# Side-chain replacements in a minibinder against a Hoeflea heme oxygenase

A lone histidine stood out in a helical site otherwise rich in arginines and lysines. The site belonged to the biliverdin-producing heme oxygenase from Hoeflea, the target of a 66-residue, three-helix minibinder. All structures and binding effects described here were computed, and however believable they seem, none was measured.

Target sequence: MAMTHPAQLTLRTRLRSETAEVHARLDSTMSRLDMADAADYGSFLEIHLSALQSIMPRLVESGYEFSHLPALIERDLEILGRPSSPASMASFGPLSGDPLGYAYVLAGSQMGAKILNRRRLLTSNEKVVRADAFLHDTIASGIWNMVKIRLEGFSAAGPQQDDIIDGALACFRCYGAAAKTGLLIND

Starting binder: DEIEEIIDSIAEKFLKLPGYFISEIYIEVQDTLGDDSEDEELEDLIVDISERVLEKLKKMKEEKKK

Co-folded model of the target and the binder:
Amino acid sequence: MAMTHPAQLTLRTRLRSETAEVHARLDSTMSRLDMADAADYGSFLEIHLSALQSIMPRLVESGYEFSHLPALIERDLEILGRPSSPASMASFGPLSGDPLGYAYVLAGSQMGAKILNRRRLLTSNEKVVRADAFLHDTIASGIWNMVKIRLEGFSAAGPQQDDIIDGALACFRCYGAAAKTGLLIND
Amino acid sequence: DEIEEIIDSIAEKFLKLPGYFISEIYIEVQDTLGDDSEDEELEDLIVDISERVLEKLKKMKEEKKK
Repeated sequence: MAMTHPAQLTLRTRLRSETAEVHARLDSTMSRLDMADAADYGSFLEIHLSALQSIMPRLVESGYEFSHLPALIERDLEILGRPSSPASMASFGPLSGDPLGYAYVLAGSQMGAKILNRRRLLTSNEKVVRADAFLHDTIASGIWNMVKIRLEGFSAAGPQQDDIIDGALACFRCYGAAAKTGLLIND
Repeated sequence: DEIEEIIDSIAEKFLKLPGYFISEIYIEVQDTLGDDSEDEELEDLIVDISERVLEKLKKMKEEKKK
């Protein structure tokens, strides 16, 4: 029995394609931020903190360890001299979908941190250089390999797979709401 | 060269998707080149190639809008 190979529809390829529109809207919003600028980098960190606090119950249910991330962000914000209280942490509605979808989005996003870290280091601001804890985290980025392996255990279709995709969509929606709120505060 | 072919192949794959998926492109480059968390030279290469893919994809998408 041979596995069909390229172009095989898998749960992982479904996740990428079926979240692409909401992911692209978030990316368009977040790309307005210059990681090397102290104010923009602080906004980036505040958006992540807000979203993480909102989705943390689902991340805990996933069984993957993300609970250390808010403390890293708070440390970086303190270095930047930003207020640590999130003035606009609004409820974004009920969390829906399978926790694995949230872990997929979060662990995957941490893989982009290495690119963002390279961009942050273009800064001439000493505080931006020192506020490096969140983007240097290796625990959450290491979770990505475990999530990939777990996703390989699923067939491409089924009600559980639909629920996992729903969780990923909900996670992106929470990030989108946090980004919209965070940019209005700083604008 | 081989690096340029990798860049072209990944950019074409993502051309059909909306947006510029920084994390997804990093992941795709890493899947292609391999992963060794203790190999800083490999990690730097993955970042370098990922940035080149993102730049190429940006140009390709802008040309499609014309």

Every replacement was made in the binder, and each variant was compared with its parent, the best design up to that point.

## F21S/D48Q

Binder F21, in the loop before helix 2, lay against target A20, H23 and A24, while binder D48 in helix 3 formed a salt bridge with target R118. With serine and glutamine in their places, the variant ranked better and became the parent.

S21 hydrogen-bonded to target H23 and touched target D27, whereas Q48 had no lasting partner. Nearby, the backbone of binder I22 gained a hydrogen bond to target D27, and binder S23 gained one to target H23. A small polar residue may have let the loop settle closer, although neither replacement was tested alone.

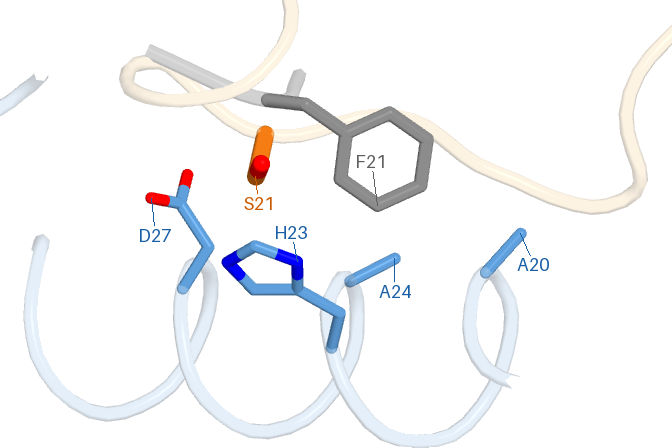
F21S beside target A20, H23, A24 and D27, with the old side chain in gray, the new one in orange and target residues in blue. Only one of the repeated predictions is pictured each time, with dashes for its possible hydrogen bonds; the text goes by what most predictions agree on, which may be fewer bonds.

## S21E/D31F

Glutamate replaced binder S21, which had touched target H23 and D27, and phenylalanine replaced D31 of helix 2, which had paired with target R12 and K148. Predicted binding was far weaker, and the parent was kept.

The variant could not be placed reliably on the target, so its contacts were unknown. Plausibly the glutamate was repelled by target D27, the phenylalanine left a basic patch without its counter-charge, or both.

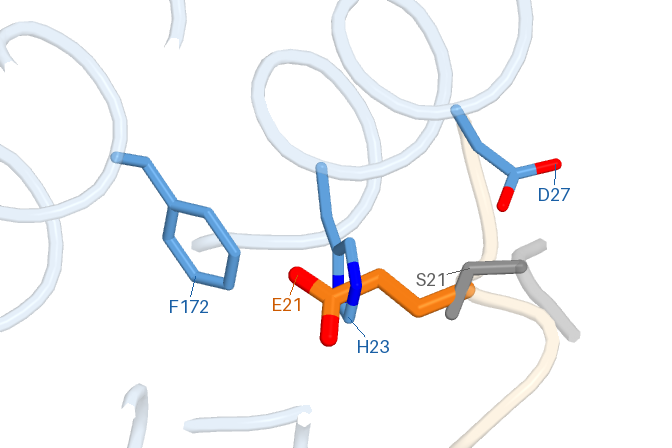
S21E, with the variant laid onto the parent's pose, near target H23, D27 and F172.

## S23K

Binder S23, near the start of helix 2, hydrogen-bonded to target H23. A lysine there scored about level with the parent and was not carried forward.

K23 hydrogen-bonded to target S109 and lay along G112, A113 and L116. Meanwhile, the hydrogen bonds from binder I22 to target D27 and from binder E24 to target Y104 disappeared. The gains and losses may have cancelled.

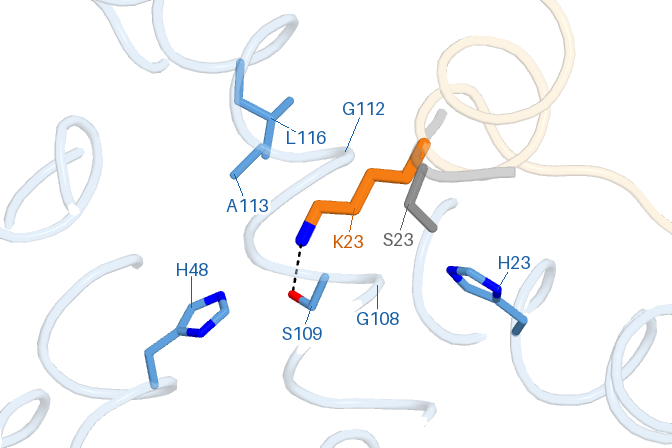
S23K among target H23, S109, G112, A113 and L116.

## Y26I

Binder Y26 in helix 2 rested on target M111, K114 and I115. The isoleucine variant ranked worse, so the tyrosine stayed.

I26 still met target M111 and I115 and added G112, but it no longer reached K114. The hydrogen bonds from binder I22 and S23 to target D27 and H23 were also lost. A short, branched side chain probably covered this stretch of helix less well than a broad ring.

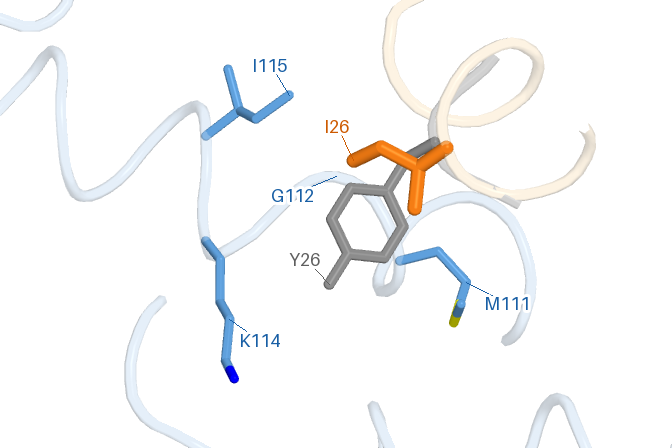
Y26I against target M111, G112, K114 and I115.

## K13R/E28G

Both replaced residues faced target R16: binder K13 in helix 1 held a like charge near it, and binder E28 in helix 2 made a salt bridge with it. Arginine and glycine at these positions left predicted binding essentially unchanged, and the parent remained.

Neither new residue held a steady contact, and binder E24 lost its polar links to target R16 and Y104 while coming to rest on H23. Relief of repulsion might have offset these losses, but the contacts did not clearly explain the tie.

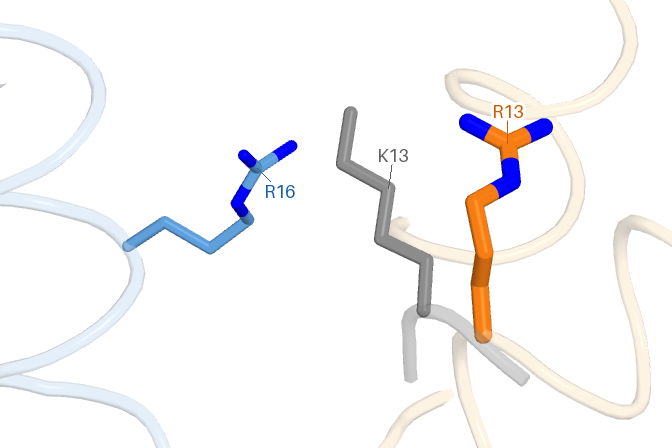
K13R shown with target R16.

## K13W/I27R

Here binder K13, close to target R16, became tryptophan, and I27 of helix 2, which sat against target M111 and W144, became arginine. The pair scored far below the parent and was dropped.

W13 found no stable partner. R27 touched target G108, M111 and W144 but formed no salt bridge. A likely cost was placing a positive charge on a nonpolar patch in an already basic site. Other variants at position 13 were tolerated, which cast suspicion on I27R without isolating it.

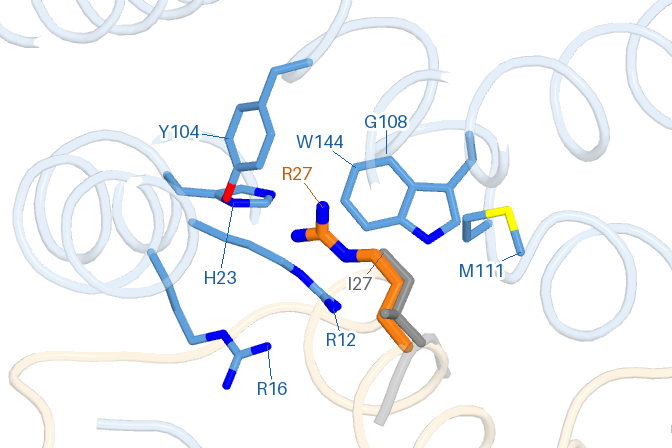
I27R with target R12, R16, G108, M111 and W144.

## E24D/E51D

Binder E24 in helix 2 paired with target R16 and hydrogen-bonded to Y104. Binder E51 in helix 3 leaned on target I115 and paired with R119. Shortening both to aspartate was expected to hurt, and the glutamates were retained.

D24 only grazed target H23, and D51 switched its salt bridge to target R118. Since the charges were preserved, reach seemed to matter at one or both positions.

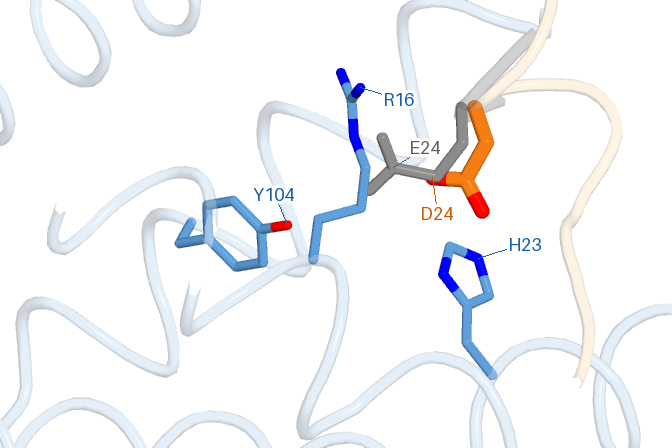
E24D near target R16, H23 and Y104.

## E51S

This variant changed only binder E51, the partner of target I115 and R119. With serine, predicted binding was weaker, and the parent stood.

S51 made just a glancing contact with target I115, and the bridge to R119 was gone. More distant contacts also lapsed, including that of binder L17 with target R16. Serine apparently lacked the length and charge that suited this spot.

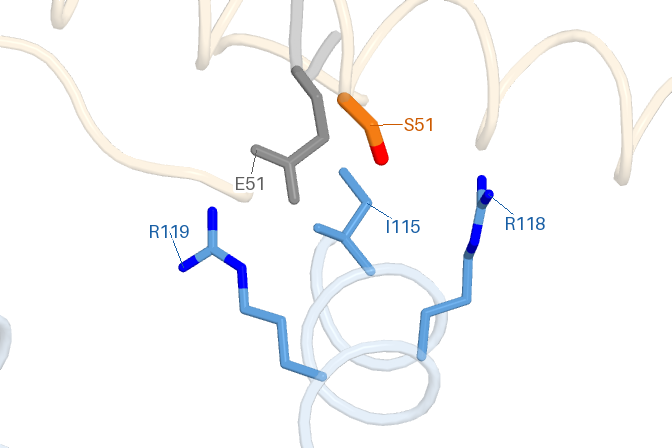
E51S beside target I115, R118 and R119.

## D31K

Lysine reversed the charge of binder D31, which had formed salt bridges with target R12 and K148. The variant ranked far worse and was set aside.

K31 had no settled contact with the target, and the hydrogen bond from binder S21 to target H23 was lost as well. Attraction had probably turned into repulsion. This single replacement also suggested that losing the aspartate could have contributed to the S21E/D31F result.

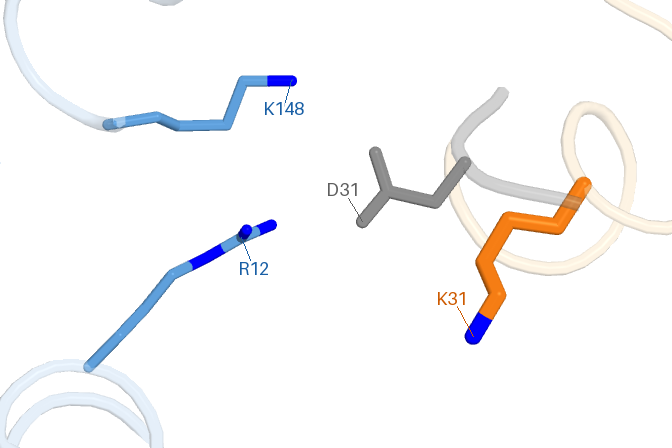
D31K with target R12 and K148.

## K13M/F14S

In helix 1, binder K13 sat near the like charge of target R16, and binder F14 pressed against that same arginine. Replacing them with methionine and serine made no real difference to the ranking, and neither was adopted.

M13 touched target P6, S14 only brushed target R16, and binder P18 gained a contact with target E21. Either these helix 1 side chains contributed little, or reduced repulsion made up for reduced packing.

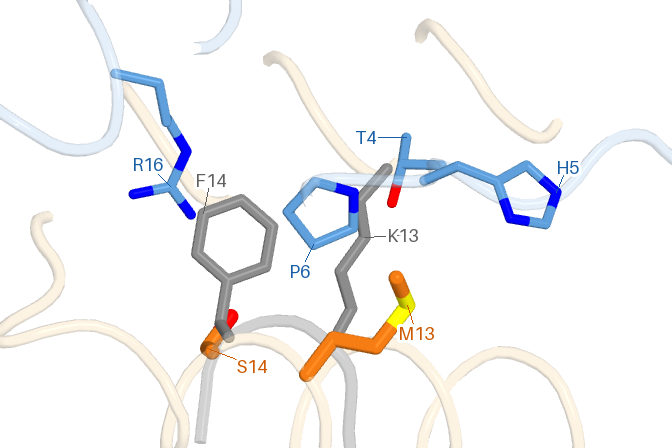
K13M and F14S near target T4, H5, P6 and R16.

## S21D/I22Y

Aspartate replaced binder S21, the neighbor of target H23 and D27. Tyrosine replaced binder I22, which began helix 2, lay on target G112 and I115, and bonded through its backbone to target D27. Together they were expected to hurt badly, and the parent was unchanged.

D21 kept the hydrogen bond to target H23 but brought its negative charge close to target D27. Y22 lay against target I115, L116 and R119 and hydrogen-bonded to the arginine, while binder E24 lost its bond to target Y104. Repulsion between acids would fit both this variant and the one containing S21E, though the bulky tyrosine could also have shifted the helix.

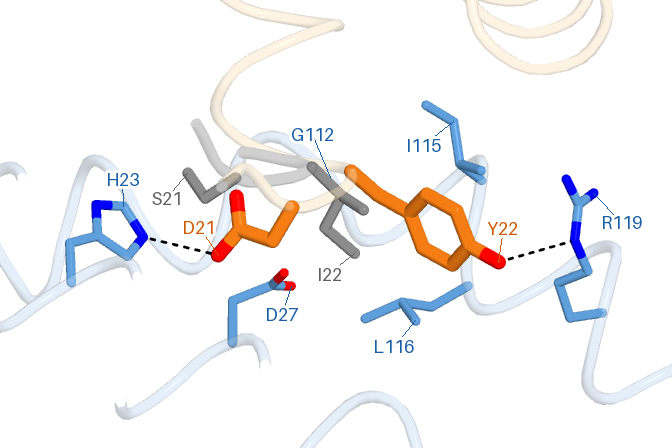
S21D and I22Y among target H23, D27, G112, I115, L116 and R119.

## L54A

Binder L54 in helix 3 made only faint contact with target I115 and R119. Trimmed to alanine, it gave a variant that scored below the parent, so leucine was kept.

A54 had no persistent target contact, and the hydrogen bonds around binder I22 and S23 rearranged. The small direct loss hardly explained the outcome. The leucine may have helped to hold the binder's own helices in position.

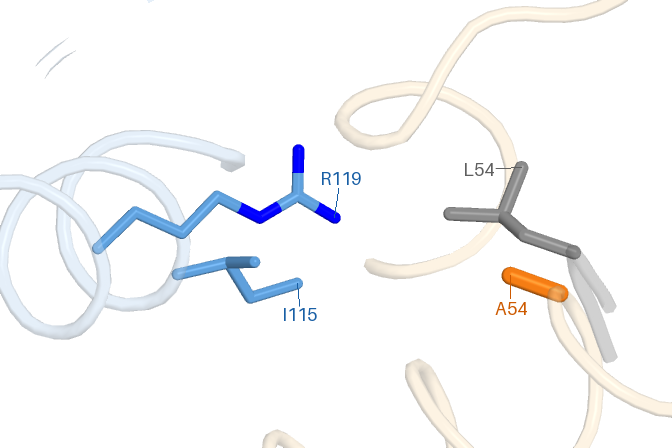
L54A shown with target I115 and R119.

## E51F

Binder E51, which touched target I115 and bridged to R119, was exchanged for phenylalanine. This variant ranked worse and went no further.

The ring lay against target I115, R118 and R119, but the salt bridge was lost, as was the contact between binder V47 and target I115. Taken with the serine and aspartate variants, this suggested that the position favored a negative charge on a side chain long enough to reach R119.

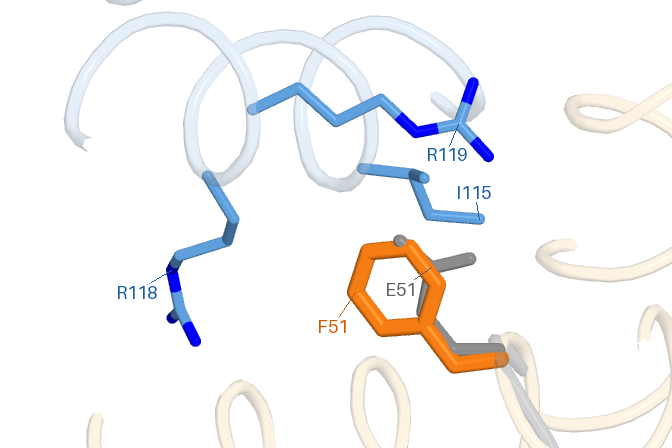
E51F against target I115, R118 and R119.

## S23D

Aspartate took the place of binder S23, a hydrogen-bond partner of target H23. Predicted binding was stronger, and this variant became the parent, carrying F21S/D48Q with it.

D23 kept the bond to target H23, nestled against that histidine, G108 and G112, and added a hydrogen bond to the backbone of target G112. Glycines leave a helix backbone exposed, and a short carboxylate seemed well suited to linking that surface to the histidine. The longer lysine had made new contacts here but had given up the histidine bond.

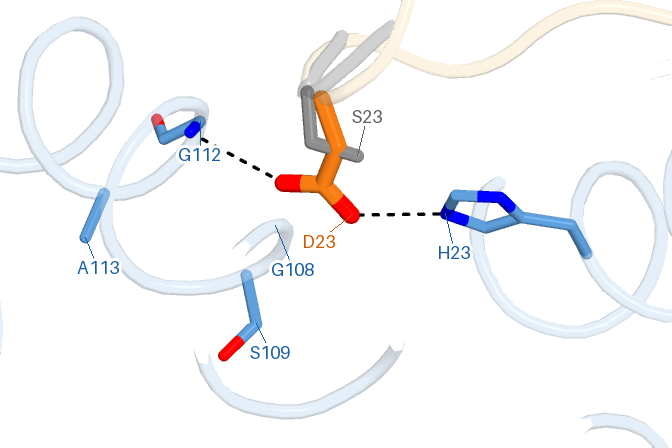
S23D among target H23, G108, S109, G112 and A113.

## Y26M

In the new parent, binder Y26 still covered target M111, K114 and I115. Methionine at this position scored far below it and was rejected.

M26 retained target M111 and I115 but missed K114. Binder E43 also lost its packing against target K114 and its salt bridge to R118. As with isoleucine, a nonpolar side chain alone appeared insufficient, perhaps because it could not match the ring's span.

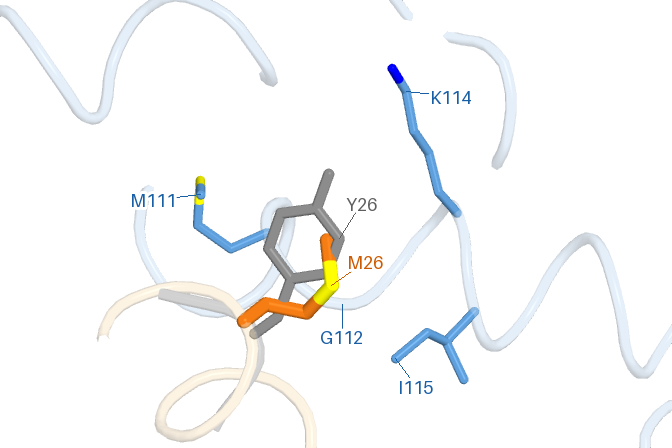
Y26M beside target M111, G112, K114 and I115.

## E43V

Binder E43 in helix 3 lay against target K114 and formed salt bridges with it and with R118. Valine was expected neither to help nor to hurt, and the glutamate stayed.

V43 preserved the packing against target K114 without the charge pairing. Those salt bridges probably added little, perhaps because they were exposed to water and binder D44 already offered R118 an acidic partner.

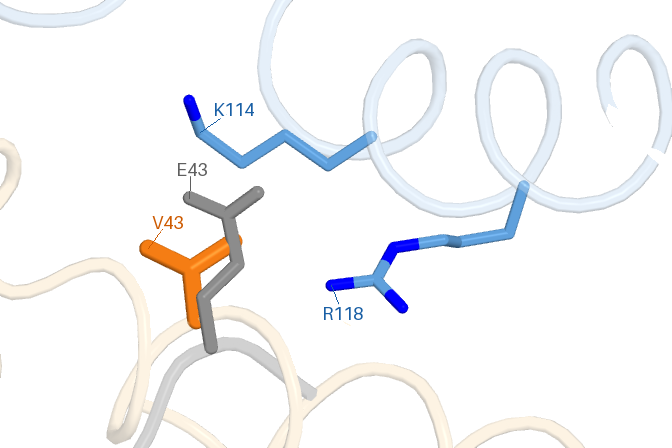
E43V near target K114 and R118.

## The resulting design: F21S/S23D/D48Q

The best design overall carried F21S/S23D/D48Q. It ranked better than the starting binder, and its interface was predicted with confidence.

Final binder: DEIEEIIDSIAEKFLKLPGYSIDEIYIEVQDTLGDDSEDEELEDLIVQISERVLEKLKKMKEEKKK

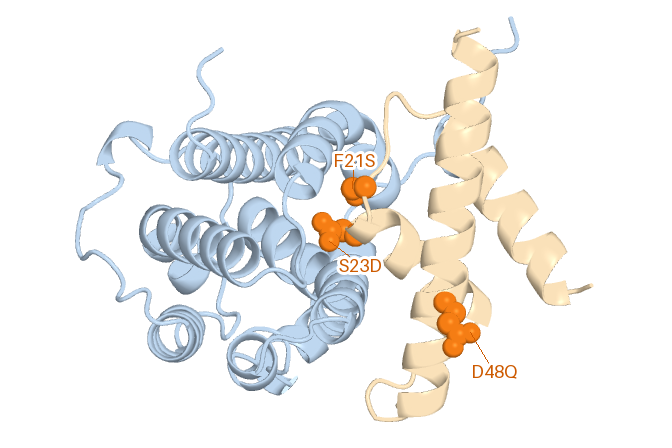
The whole final complex, with the target in pale blue, the binder in pale orange and the side chains changed by F21S/S23D/D48Q as orange spheres.

## What the predictions favored for this target

Binder helix 2 and the loop before it carried much of the modelled interface. Around target H23, the predictions favored compact hydrogen-bonding side chains: aspartate at binder position 23, supported by a single replacement, and serine at 21, whose gain came together with D48Q. They also favored tyrosine at 26 across target M111, K114 and I115 and, on less direct evidence, a nonpolar residue at 27 against target M111 and W144.

The target's basic residues called for well-placed acids, most clearly binder D31 facing target R12 and K148, and binder E51 reaching target R119. Glutamate at binder position 24 was changed only in a pair, so its importance was less certain. Binder L54 was worth keeping despite its slight contact, whereas positions 13, 14, 28, 43 and 48 each accepted a replacement in some variant without a net penalty.

The predictions argued against a positive charge at binder position 31, an aliphatic substitute for the ring at 26, loss of the glutamate at 51 and truncation at 54. Paired replacements also cautioned against an acid at 21 next to target D27, extra bulk at 22 and arginine at 27.